The target is an Lrp/AsnC family transcriptional regulator from Clostridia, possibly just one domain of it. The site combines an exposed beta strand with the face of a neighbouring helix.

Target sequence: MSEILSILEKGITSPEQIAVMLDMDEKAVEAEIKKYKEEKIVLGSKTLIDWEKAGINKVTAFIELKVTPQHGEGFDKIAERIYQYENVKTLWLMSGGFDIGLIIEGKTMKEVALFVAERLAPMDQILSTATHFVLRTYKDSGIVFNKKAIDERGFVTL

Starting binder: MKEKLLTLSYDNRSVILSVNGYKLVFVKDQNSSKEEIKEAAEEFIKPLLSKNPKSSVSKYKQKEKTKAESEEIKELYDFLLDVAKEALKKLLQ

Predicted starting complex, target first:
């Protein structure tokens, strides 16, 4: 098990800092991180931002898709078509009552609705969809969002 | 089974707009103005019903399922029903 991968996942990327944390040689840490990147085990990083607290409008939706794979191709081809859209932030093949789960973003509910109606619905492989708007984010990728700032912006959970 | 169908239904928390099997779910606690909800519903309905306008006549259907009645969900349903009716009228002109 690689402790380096666990530290990278937390957003700590400095080989110097990681070496201190693990009591390891810095050059060994650098080499291992380089190897993980070359092997496509480490794919990238992203900063989690509370956009509501930053005062920036963003609408997030979870979309359930039922799809029919075409002639021996499985689900990979439809997934590849869908993830080309920049506003598709997450795409999963699901076990159970629907086939694909999407997380998409837009500036407005209108943009989300239009994306479904004009970009997804015309795909012959998509049999049906259900779009659910995210009302509030409590936790994402292991990070808890700050409730006190949200309270000043006027939301109450029911 | 390929008919264009618009249905509007609700449960104790949600109003569900379904157009040809594509669903958009609104809740009574939606953190959006009525104008934003209207715009989303209109931009959902228009493309999904206009793809084959010639022979596909759609009628809305009311579908009720409720354990507890809420004035807010009834108000949201009635609002969306009016939005859907107006959108259908525009498409049929």
């Amino acid at each position: 098990m690689s402790e380096i991968l666990s530290i990278l996942e937390k957003g700590i990327t400095s080989p110097e800092q990681i070496a201190v944390m693990l009591d390891m040689d810095e050059k060994a840490v650098e080499a291992e991180i380089k190897k993980y990147k070359e092997e496509k085990i480490v794919l990238g990083s992203k900063t989690l931002i509370d956009w509501e607290k930053a005062g920036i409008n963003k609408v997030t939706a979870f979309i359930e898709l039922k799809v029919t794979p075409q002639h021996g191709e499985g689900f990979d081809k439809i997934a590849e078509r869908i993830y080309q859209y920049e506003n598709v932030k997450t795409l999963w093949l699901m076990s159970g009552g629907f086939d694909i789960g999407l997380i998409i973003e837009g500036k407005t509910m209108k943009e989300v609705a239009l994306f479904v109606a004009e970009r997804l619905a015309p795909m012959d492989q998509i049999l049906s969809t259900a779009t659910h708007f995210v009302l509030r984010t409590y936790k994402d990728s292991g990070i808890v969002f700050n409730k006190k700032a949200i309270d000043e912006r006027g939301f109450v959970t029911l | 089974m390929k008919e264009k169908l618009l249905t509007l239904s609700y449960d104790n928390r949600s109003v569900i707009l379904s157009v040809n099997g594509y669903k958009l779910v609104f809740v009574k606690d939606q953190n959006s103005s009525k104008e934003e909800i209207k715009e989303a519903a209109e931009e959902f309905i228009k493309p999904l019903l206009s793809k084959n306008p010639k022979s596909s006549v759609s009628k809305y259907k009311q579908k009720e399922k409720t354990k507890a009645e809420s004035e807010e969900i009834k108000e949201l349903y009635d609002f969306l029903l009016d939005v859907a009716k107006e959108a259908l009228k525009k498409l049929l002109q």

The target's helix runs through Met109 to Ala121 and its strand through Ser128 to Phe133, with Leu135 just beyond. The binder, a 93-residue minibinder, pairs its third strand with the target's strand and lays its first helix against the target's helix. Below, residues numbered above 100 belong to the target and the rest to the binder. All structures and changes in binding are computed predictions, not measurements.

The first variant is Tyr22His, and the modelled interaction gets stronger. In the binder's third strand, Tyr22 packs against the target's Ala121, Ser128 and Thr129 and hydrogen bonds to the Ala121 backbone. Histidine still rests on Ala121 and Ser128 but hydrogen bonds to Thr129 instead. The shorter polar ring may be a better fit beside these small, partly polar residues. This variant becomes the running best.

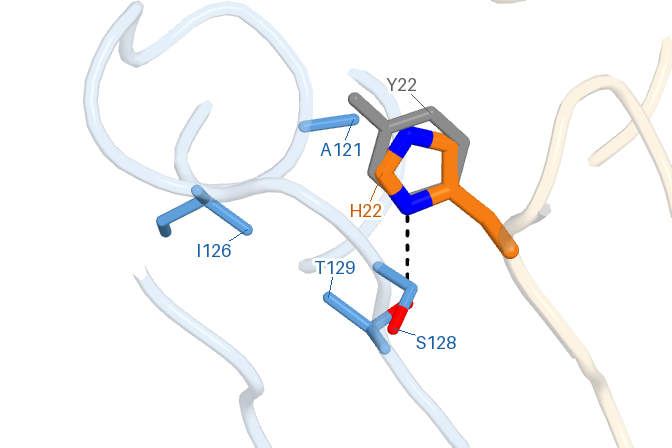
Tyr22His beside Ala121, Ser128 and Thr129, with the old side chain in gray, the new one in orange and the target's residues in blue. The close-ups each come from a single predicted structure, whose polar contacts are dashed; a bond that most other predictions lack is treated as absent in the text.

Gln30Met leaves the modelled interaction about the same. In the loop after the strand, glutamine touches the target's Met109, while methionine also reaches Phe133 and Leu135. The binder's Phe26 loses its contact with Phe133, however, so one hydrophobic contact may simply replace another. Gln30 stays.

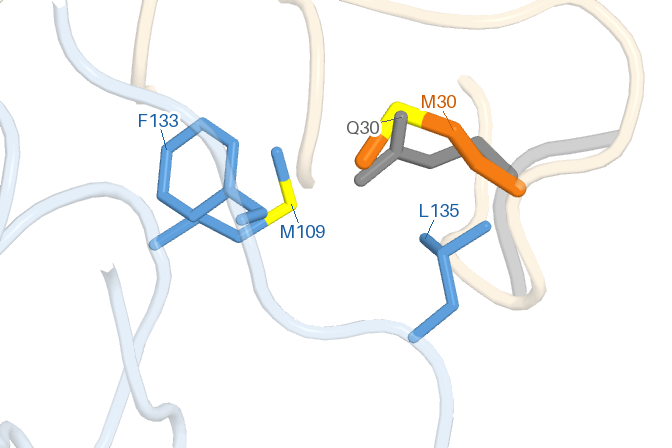
Gln30Met with the target's Met109, Phe133 and Leu135.

With Val27Ala + Ser33Gln + Pro47Ser, the modelled interaction gets stronger. In the loop, Gln33 reaches the target's Met109, where serine has no steady contact. The other two positions loosen: Ala27 in the strand only grazes Leu135, and Ser47 in the helix gives up most of proline's packing on Ala117 and Glu118. Around them, the binder's Leu24 shifts from Phe133 to Ala113, Val25 gains His132, Asp29 gains Leu135, and Phe26 leaves Met109. The binder may be settling differently on the site, but no single mutation can take the credit. All three join His22 in the running best.

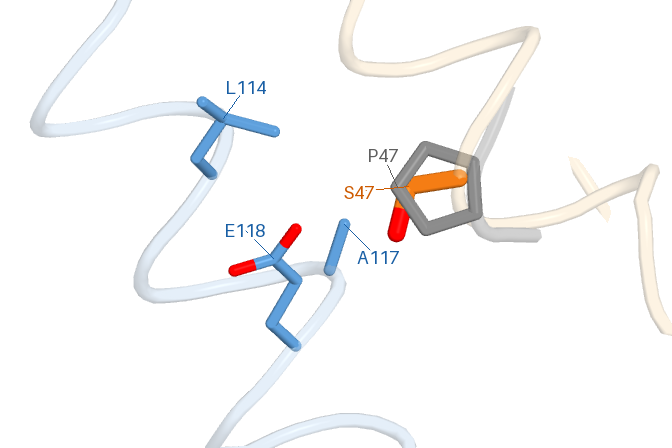
Pro47Ser with the target's Leu114, Ala117 and Glu118.

Ala40Phe makes the modelled interaction weaker. In the binder's helix, alanine sits against the target's Met109, and phenylalanine extends to Lys110 and Ala113 as well. The binder's Glu39 and Glu43 both stop packing on Lys110, although Glu43 forms a salt bridge with it. A large ring probably crowds the closely spaced helices, so Ala40 is kept.

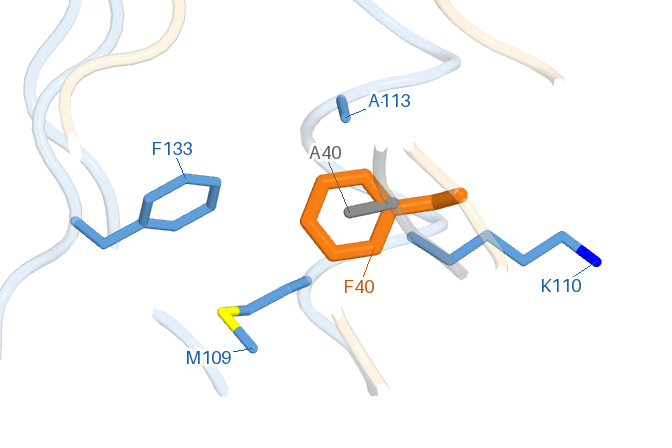
Ala40Phe among the target's Met109, Lys110, Ala113 and Phe133.

Lys23Gln has no appreciable effect on the modelled interaction. Either strand residue forms backbone hydrogen bonds with the target's Thr129 and Thr131 and packs on Ala130. The position seems to work mainly through its backbone, with little need for a positive charge. The running best keeps lysine.

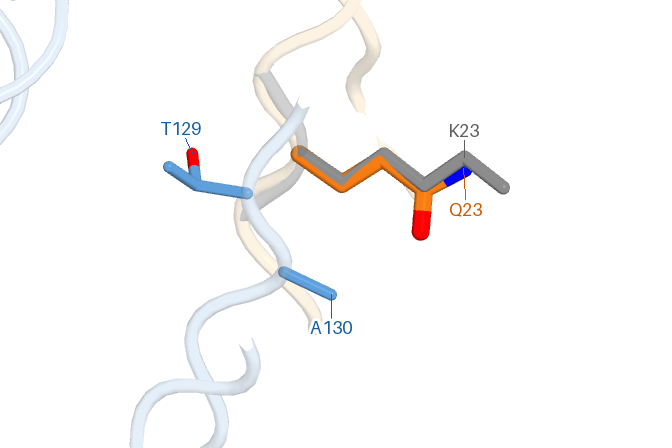
Lys23Gln next to the target's Thr129 and Ala130.

Val25Asn + Glu36Phe + Leu48Tyr makes the modelled interaction much weaker. Asn25 keeps the strand pairing and adds a hydrogen bond to the target's Thr131 backbone, but loses valine's packing on Thr131 and His132. In the helix, Phe36 hardly reaches Met109, which glutamate packs against, while Tyr48 extends from Ala117 to Ala121. Replacing a strand-favoring valine with asparagine is a plausible cost, though the two new rings could also contribute. The variant is dropped.

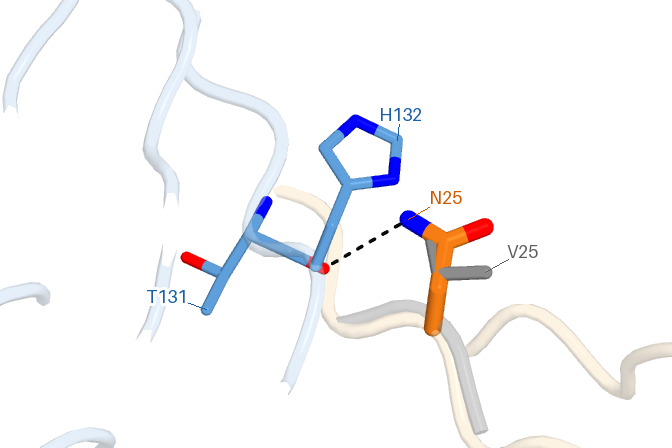
Val25Asn beside the target's Thr131 and His132.

For Lys23Gln + Ser56Gly + Leu88Val, the modelled interaction is essentially unchanged. Gln23 again preserves the backbone pairing and the contact with the target's Ala130. Position 56, in a loop, and position 88, in the binder's second helix, have no steady target contact before or after. None of the three is adopted.

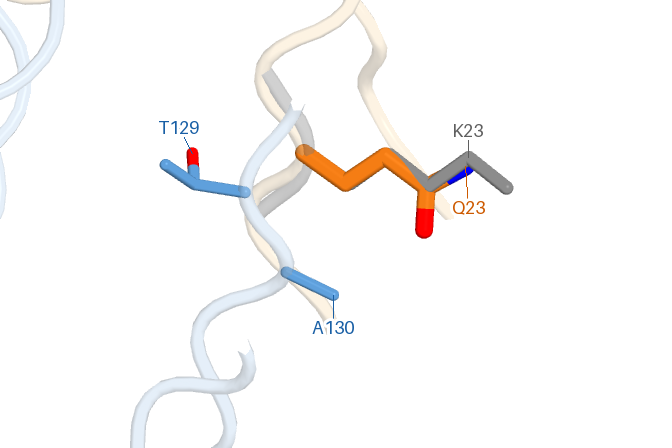
Lys23Gln with the target's Thr129 and Ala130.

Leu88Val alone also leaves the modelled interaction about where it was. Neither side chain engages the target, which fits the lack of effect from shortening it. Leu88 remains.

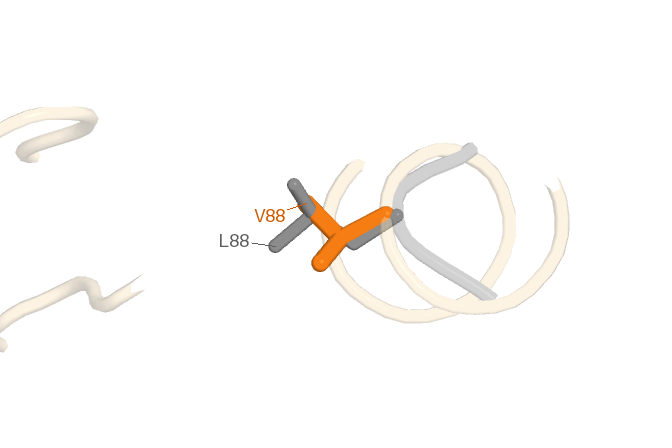
Leu88Val, with no target residue near enough to be drawn.

Gln30Met, now made on the updated running best, produces no clear change in the modelled interaction. Here glutamine packs on the target's Leu135, and methionine adds Met109 and Phe133. Methionine suits that hydrophobic patch chemically, and the contacts do not explain why it brings no gain. Gln30 is retained.

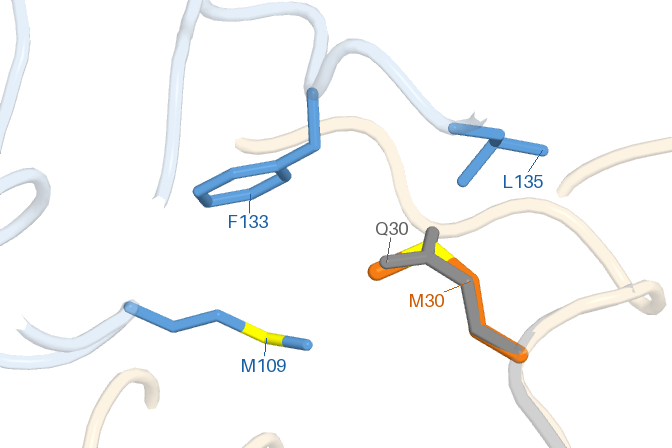
Gln30Met near the target's Met109, Phe133 and Leu135.

The modelled interaction gets weaker with Gln30Ser + Gln33Asn + Leu48Val. Both shortened loop residues lose their hold on the target, position 30 on Leu135 and position 33 on Met109. Val48 still packs on Ala117. The binder's Phe26 picks up Met109 and Ala27 picks up Leu135, evidently without making up the loss. The loop may need long side chains to reach the target, though an effect of Val48 cannot be excluded. The running best stands.

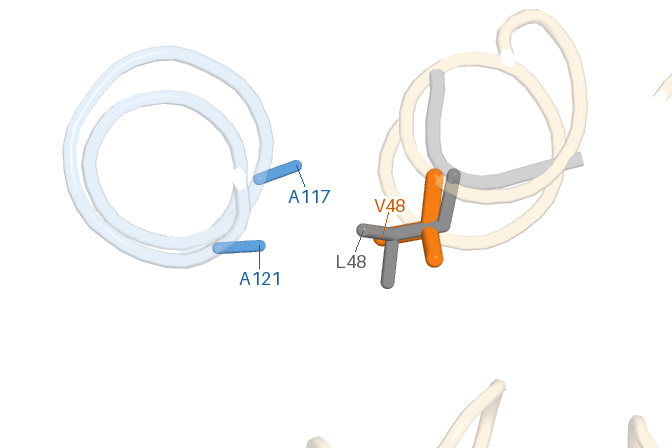
Leu48Val beside the target's Ala117 and Ala121.

Asp29Glu leaves the modelled interaction at much the same level. Aspartate in this loop packs on the target's Leu135, whereas the longer glutamate, with the same charge, only brushes it. That contact appears to matter little, and Asp29 stays.

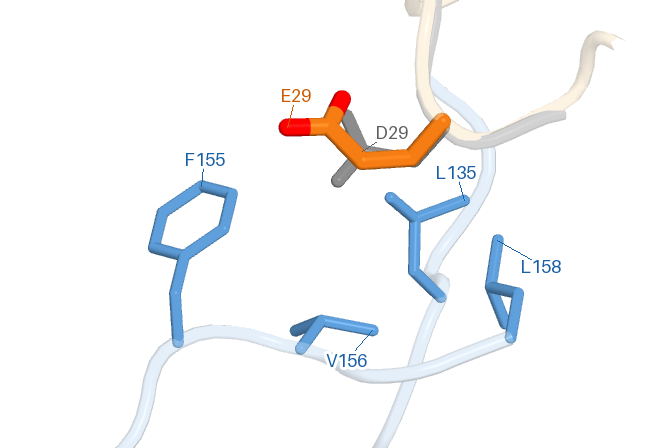
Asp29Glu with the target's Leu135, Phe155, Val156 and Leu158.

With Gly21Val + Glu36Met + Ala40Leu, the modelled interaction becomes far weaker. Val21 keeps glycine's backbone hydrogen bond to the target's Thr129 and adds packing on Leu127 and Ser128. Met36 stays on Met109, and Leu40 spreads from Met109 to Lys110 and Phe133. The binder's Glu39 gains a salt bridge with Lys110, but Gln33 and Ile37 lose Met109, and Asp29 loses Leu135. Bulk at position 40 may again prop the helices apart, and valine may strain a loop suited to glycine's flexibility. These effects cannot be separated, and the variant is set aside.

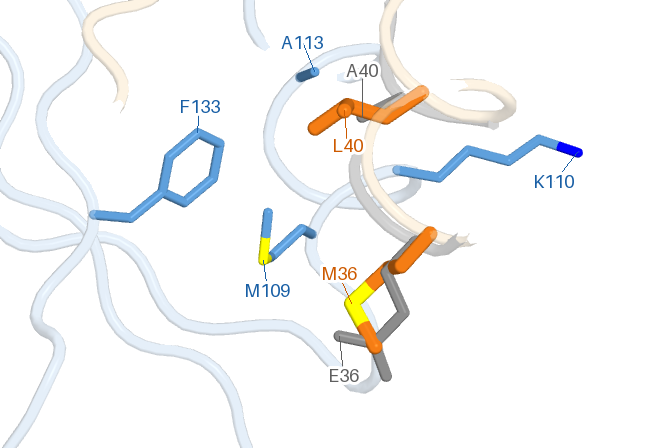
Ala40Leu and Glu36Met with the target's Met109, Lys110, Ala113 and Phe133.

Lys23His + Phe26Leu + Lys51Glu weakens the modelled interaction. In the strand, His23 keeps lysine's contacts, and Leu26 packs on the target's Phe133 as phenylalanine does. In the loop after the helix, Lys51 lightly touches Ala117 and Pro122, and glutamate brushes only Pro122. The binder's Leu24 gains Phe133, while Phe44 loses Ala117. Losing an aromatic partner for Phe133 or adding negative charge in the region of Glu118 could hurt, but these small shifts give no clear cause. Nothing is carried forward.

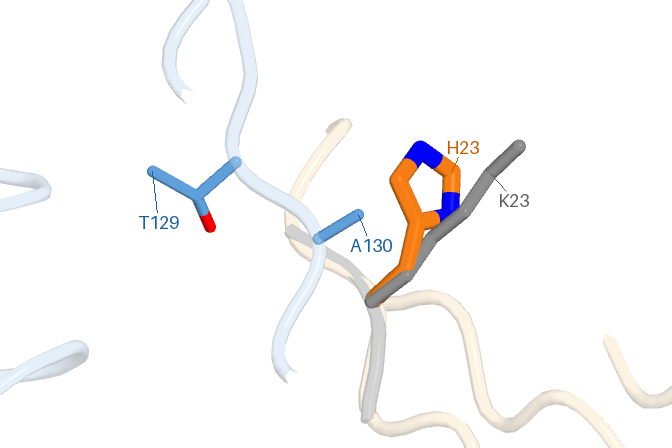
Lys23His beside the target's Thr129 and Ala130.

Leu24Ala + Val25Ala + Gln33Phe yields a much weaker modelled interaction. Ala24 loses the target's Ala113 and scarcely touches Thr131. Ala25 keeps its backbone hydrogen bond but no longer packs on Thr131 and His132, and Phe33 fails to keep glutamine's contact with Met109. The binder's Phe26 and Glu36 make new contacts with Met109, but Gln30 loses Leu135, Phe44 loses Ala117, and Glu43 comes close to the like-charged Glu118. Backbone pairing probably needs side-chain packing around it, although the loss at position 33 may share the blame. The variant is not kept.

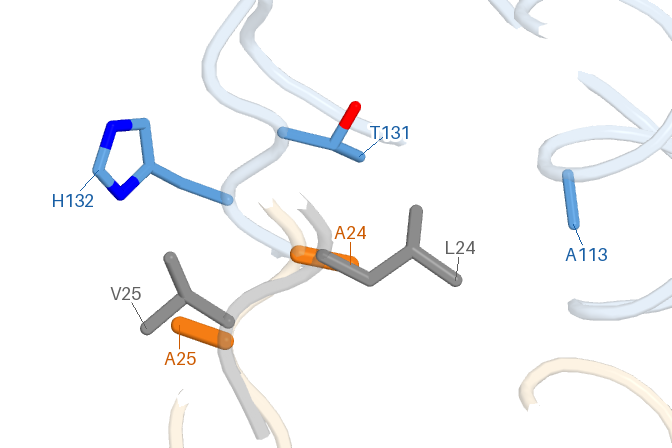
Val25Ala and Leu24Ala with the target's Ala113, Thr131 and His132.

Under Val25Ile + Ala27Thr + Ser47Ala, the modelled interaction holds about steady. Ile25 keeps the backbone bond to the target's Thr131 and the packing on His132, though not the packing on Thr131. Positions 27 and 47 remain at the fringe of the interface, and the binder's Asp29 slips off Leu135. Isoleucine is hydrophobic and beta-branched like valine, which likely explains why it is tolerated. The running best is unchanged.

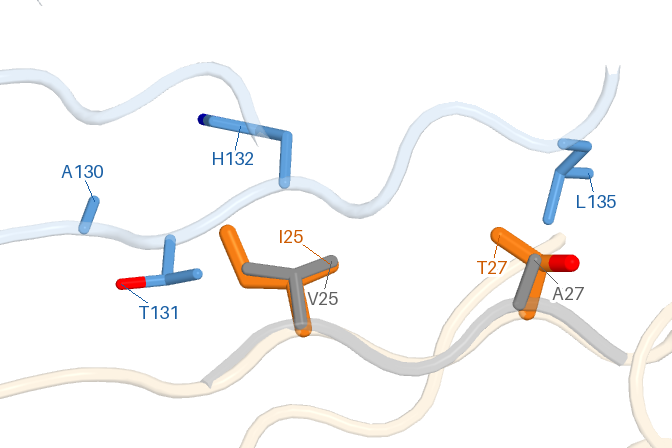
Val25Ile and Ala27Thr with the target's Ala130, Thr131, His132 and Leu135.

Glu36Leu makes little difference to the modelled interaction. Both helix residues pack on the target's Met109, suggesting that this contact needs neither the charge nor a more hydrophobic side chain. Glu36 stays.

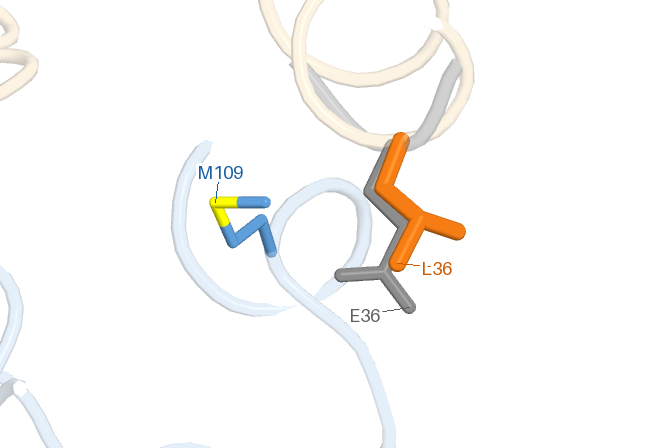
Glu36Leu against the target's Met109.

After His22Gln + Leu24His + Glu43Gln, the modelled interaction is much weaker. Gln22 stays on the target's Ala121 and hydrogen bonds to Thr129, now including its backbone. His24 keeps leucine's neighbours, Ala113 and Thr131, and Gln43 keeps glutamate's, Lys110 and Leu114. The binder's Ser47 gains a hydrogen bond to Glu118, but Ile37 loses Met109 and Phe44 loses Val116. A polar ring may be costly in leucine's largely nonpolar setting, and Gln43 gives up a charge that complements Lys110. No one cause is isolated, and the variant is discarded.

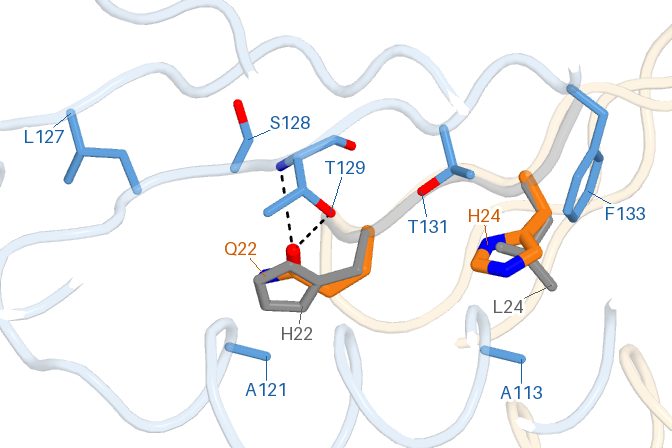
His22Gln and Leu24His with the target's Ala113, Ala121, Thr129 and Thr131.

Leu24Pro makes the modelled interaction weaker. Proline loses the target's Ala113 and keeps only a glancing contact with Thr131. The binder's Gln33 leaves Met109 and Phe44 leaves Ala117, while Glu43 gains Ala113 but approaches the negative Glu118. As a lone mutation, this shows that position 24 matters, probably because proline both removes leucine's packing and fits poorly in a strand. Leu24 is retained.

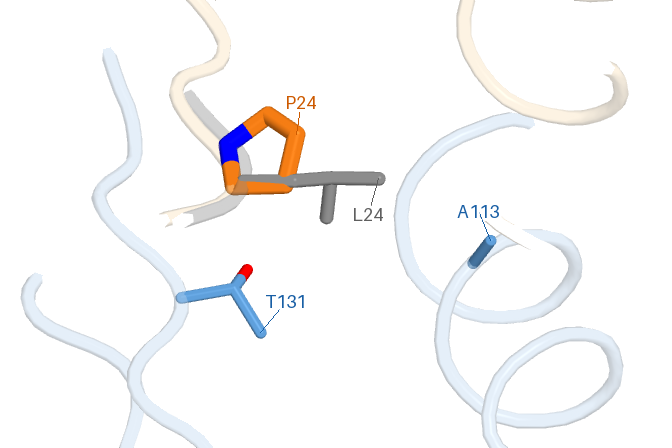
Leu24Pro beside the target's Ala113 and Thr131.

The best design overall carries Tyr22His + Val27Ala + Ser33Gln + Pro47Ser. Its modelled interaction is stronger than that of the starting binder, and its interface is predicted with confidence.

Final binder: MKEKLLTLSYDNRSVILSVNGHKLVFAKDQNSQKEEIKEAAEEFIKSLLSKNPKSSVSKYKQKEKTKAESEEIKELYDFLLDVAKEALKKLLQ

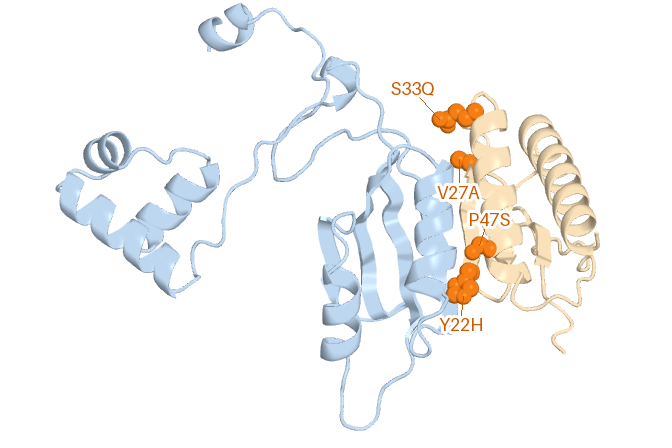
The final complex, with the target in pale blue, the binder in pale orange and the side chains that differ from the start as orange spheres.

The predictions favor a binder that pairs with the target's Thr129 and Thr131 through the backbone of positions 21, 23 and 25, and supports that pairing with side chains. Histidine is preferred to tyrosine at 22, and leucine at 24 spans Ala113 and Thr131. Valine or isoleucine at 25 covers His132, and Phe26 meets Phe133, though the evidence for both positions comes from combined mutations.

Against the target's helix, the favored design keeps a small residue at 40, with Gln33, Glu36 and Ile37 around Met109 and the acidic Glu39 and Glu43 by Lys110. Phe44 and Leu48 cover the nonpolar stretch from Ala113 to Ala117. Positions 23, 29, 30, 36 and 88 accept the single substitutions tried, with no predicted gain.

The predictions most directly disfavor phenylalanine at 40 and proline at 24. Combined mutations also argue against small or polar residues at 24 and 25, shortening the loop side chains at 30 and 33 together, and replacing Gly21 with valine. Extra contacts alone are a poor guide here, since added bulk tends to bring no predicted benefit and can displace packing that is already in place.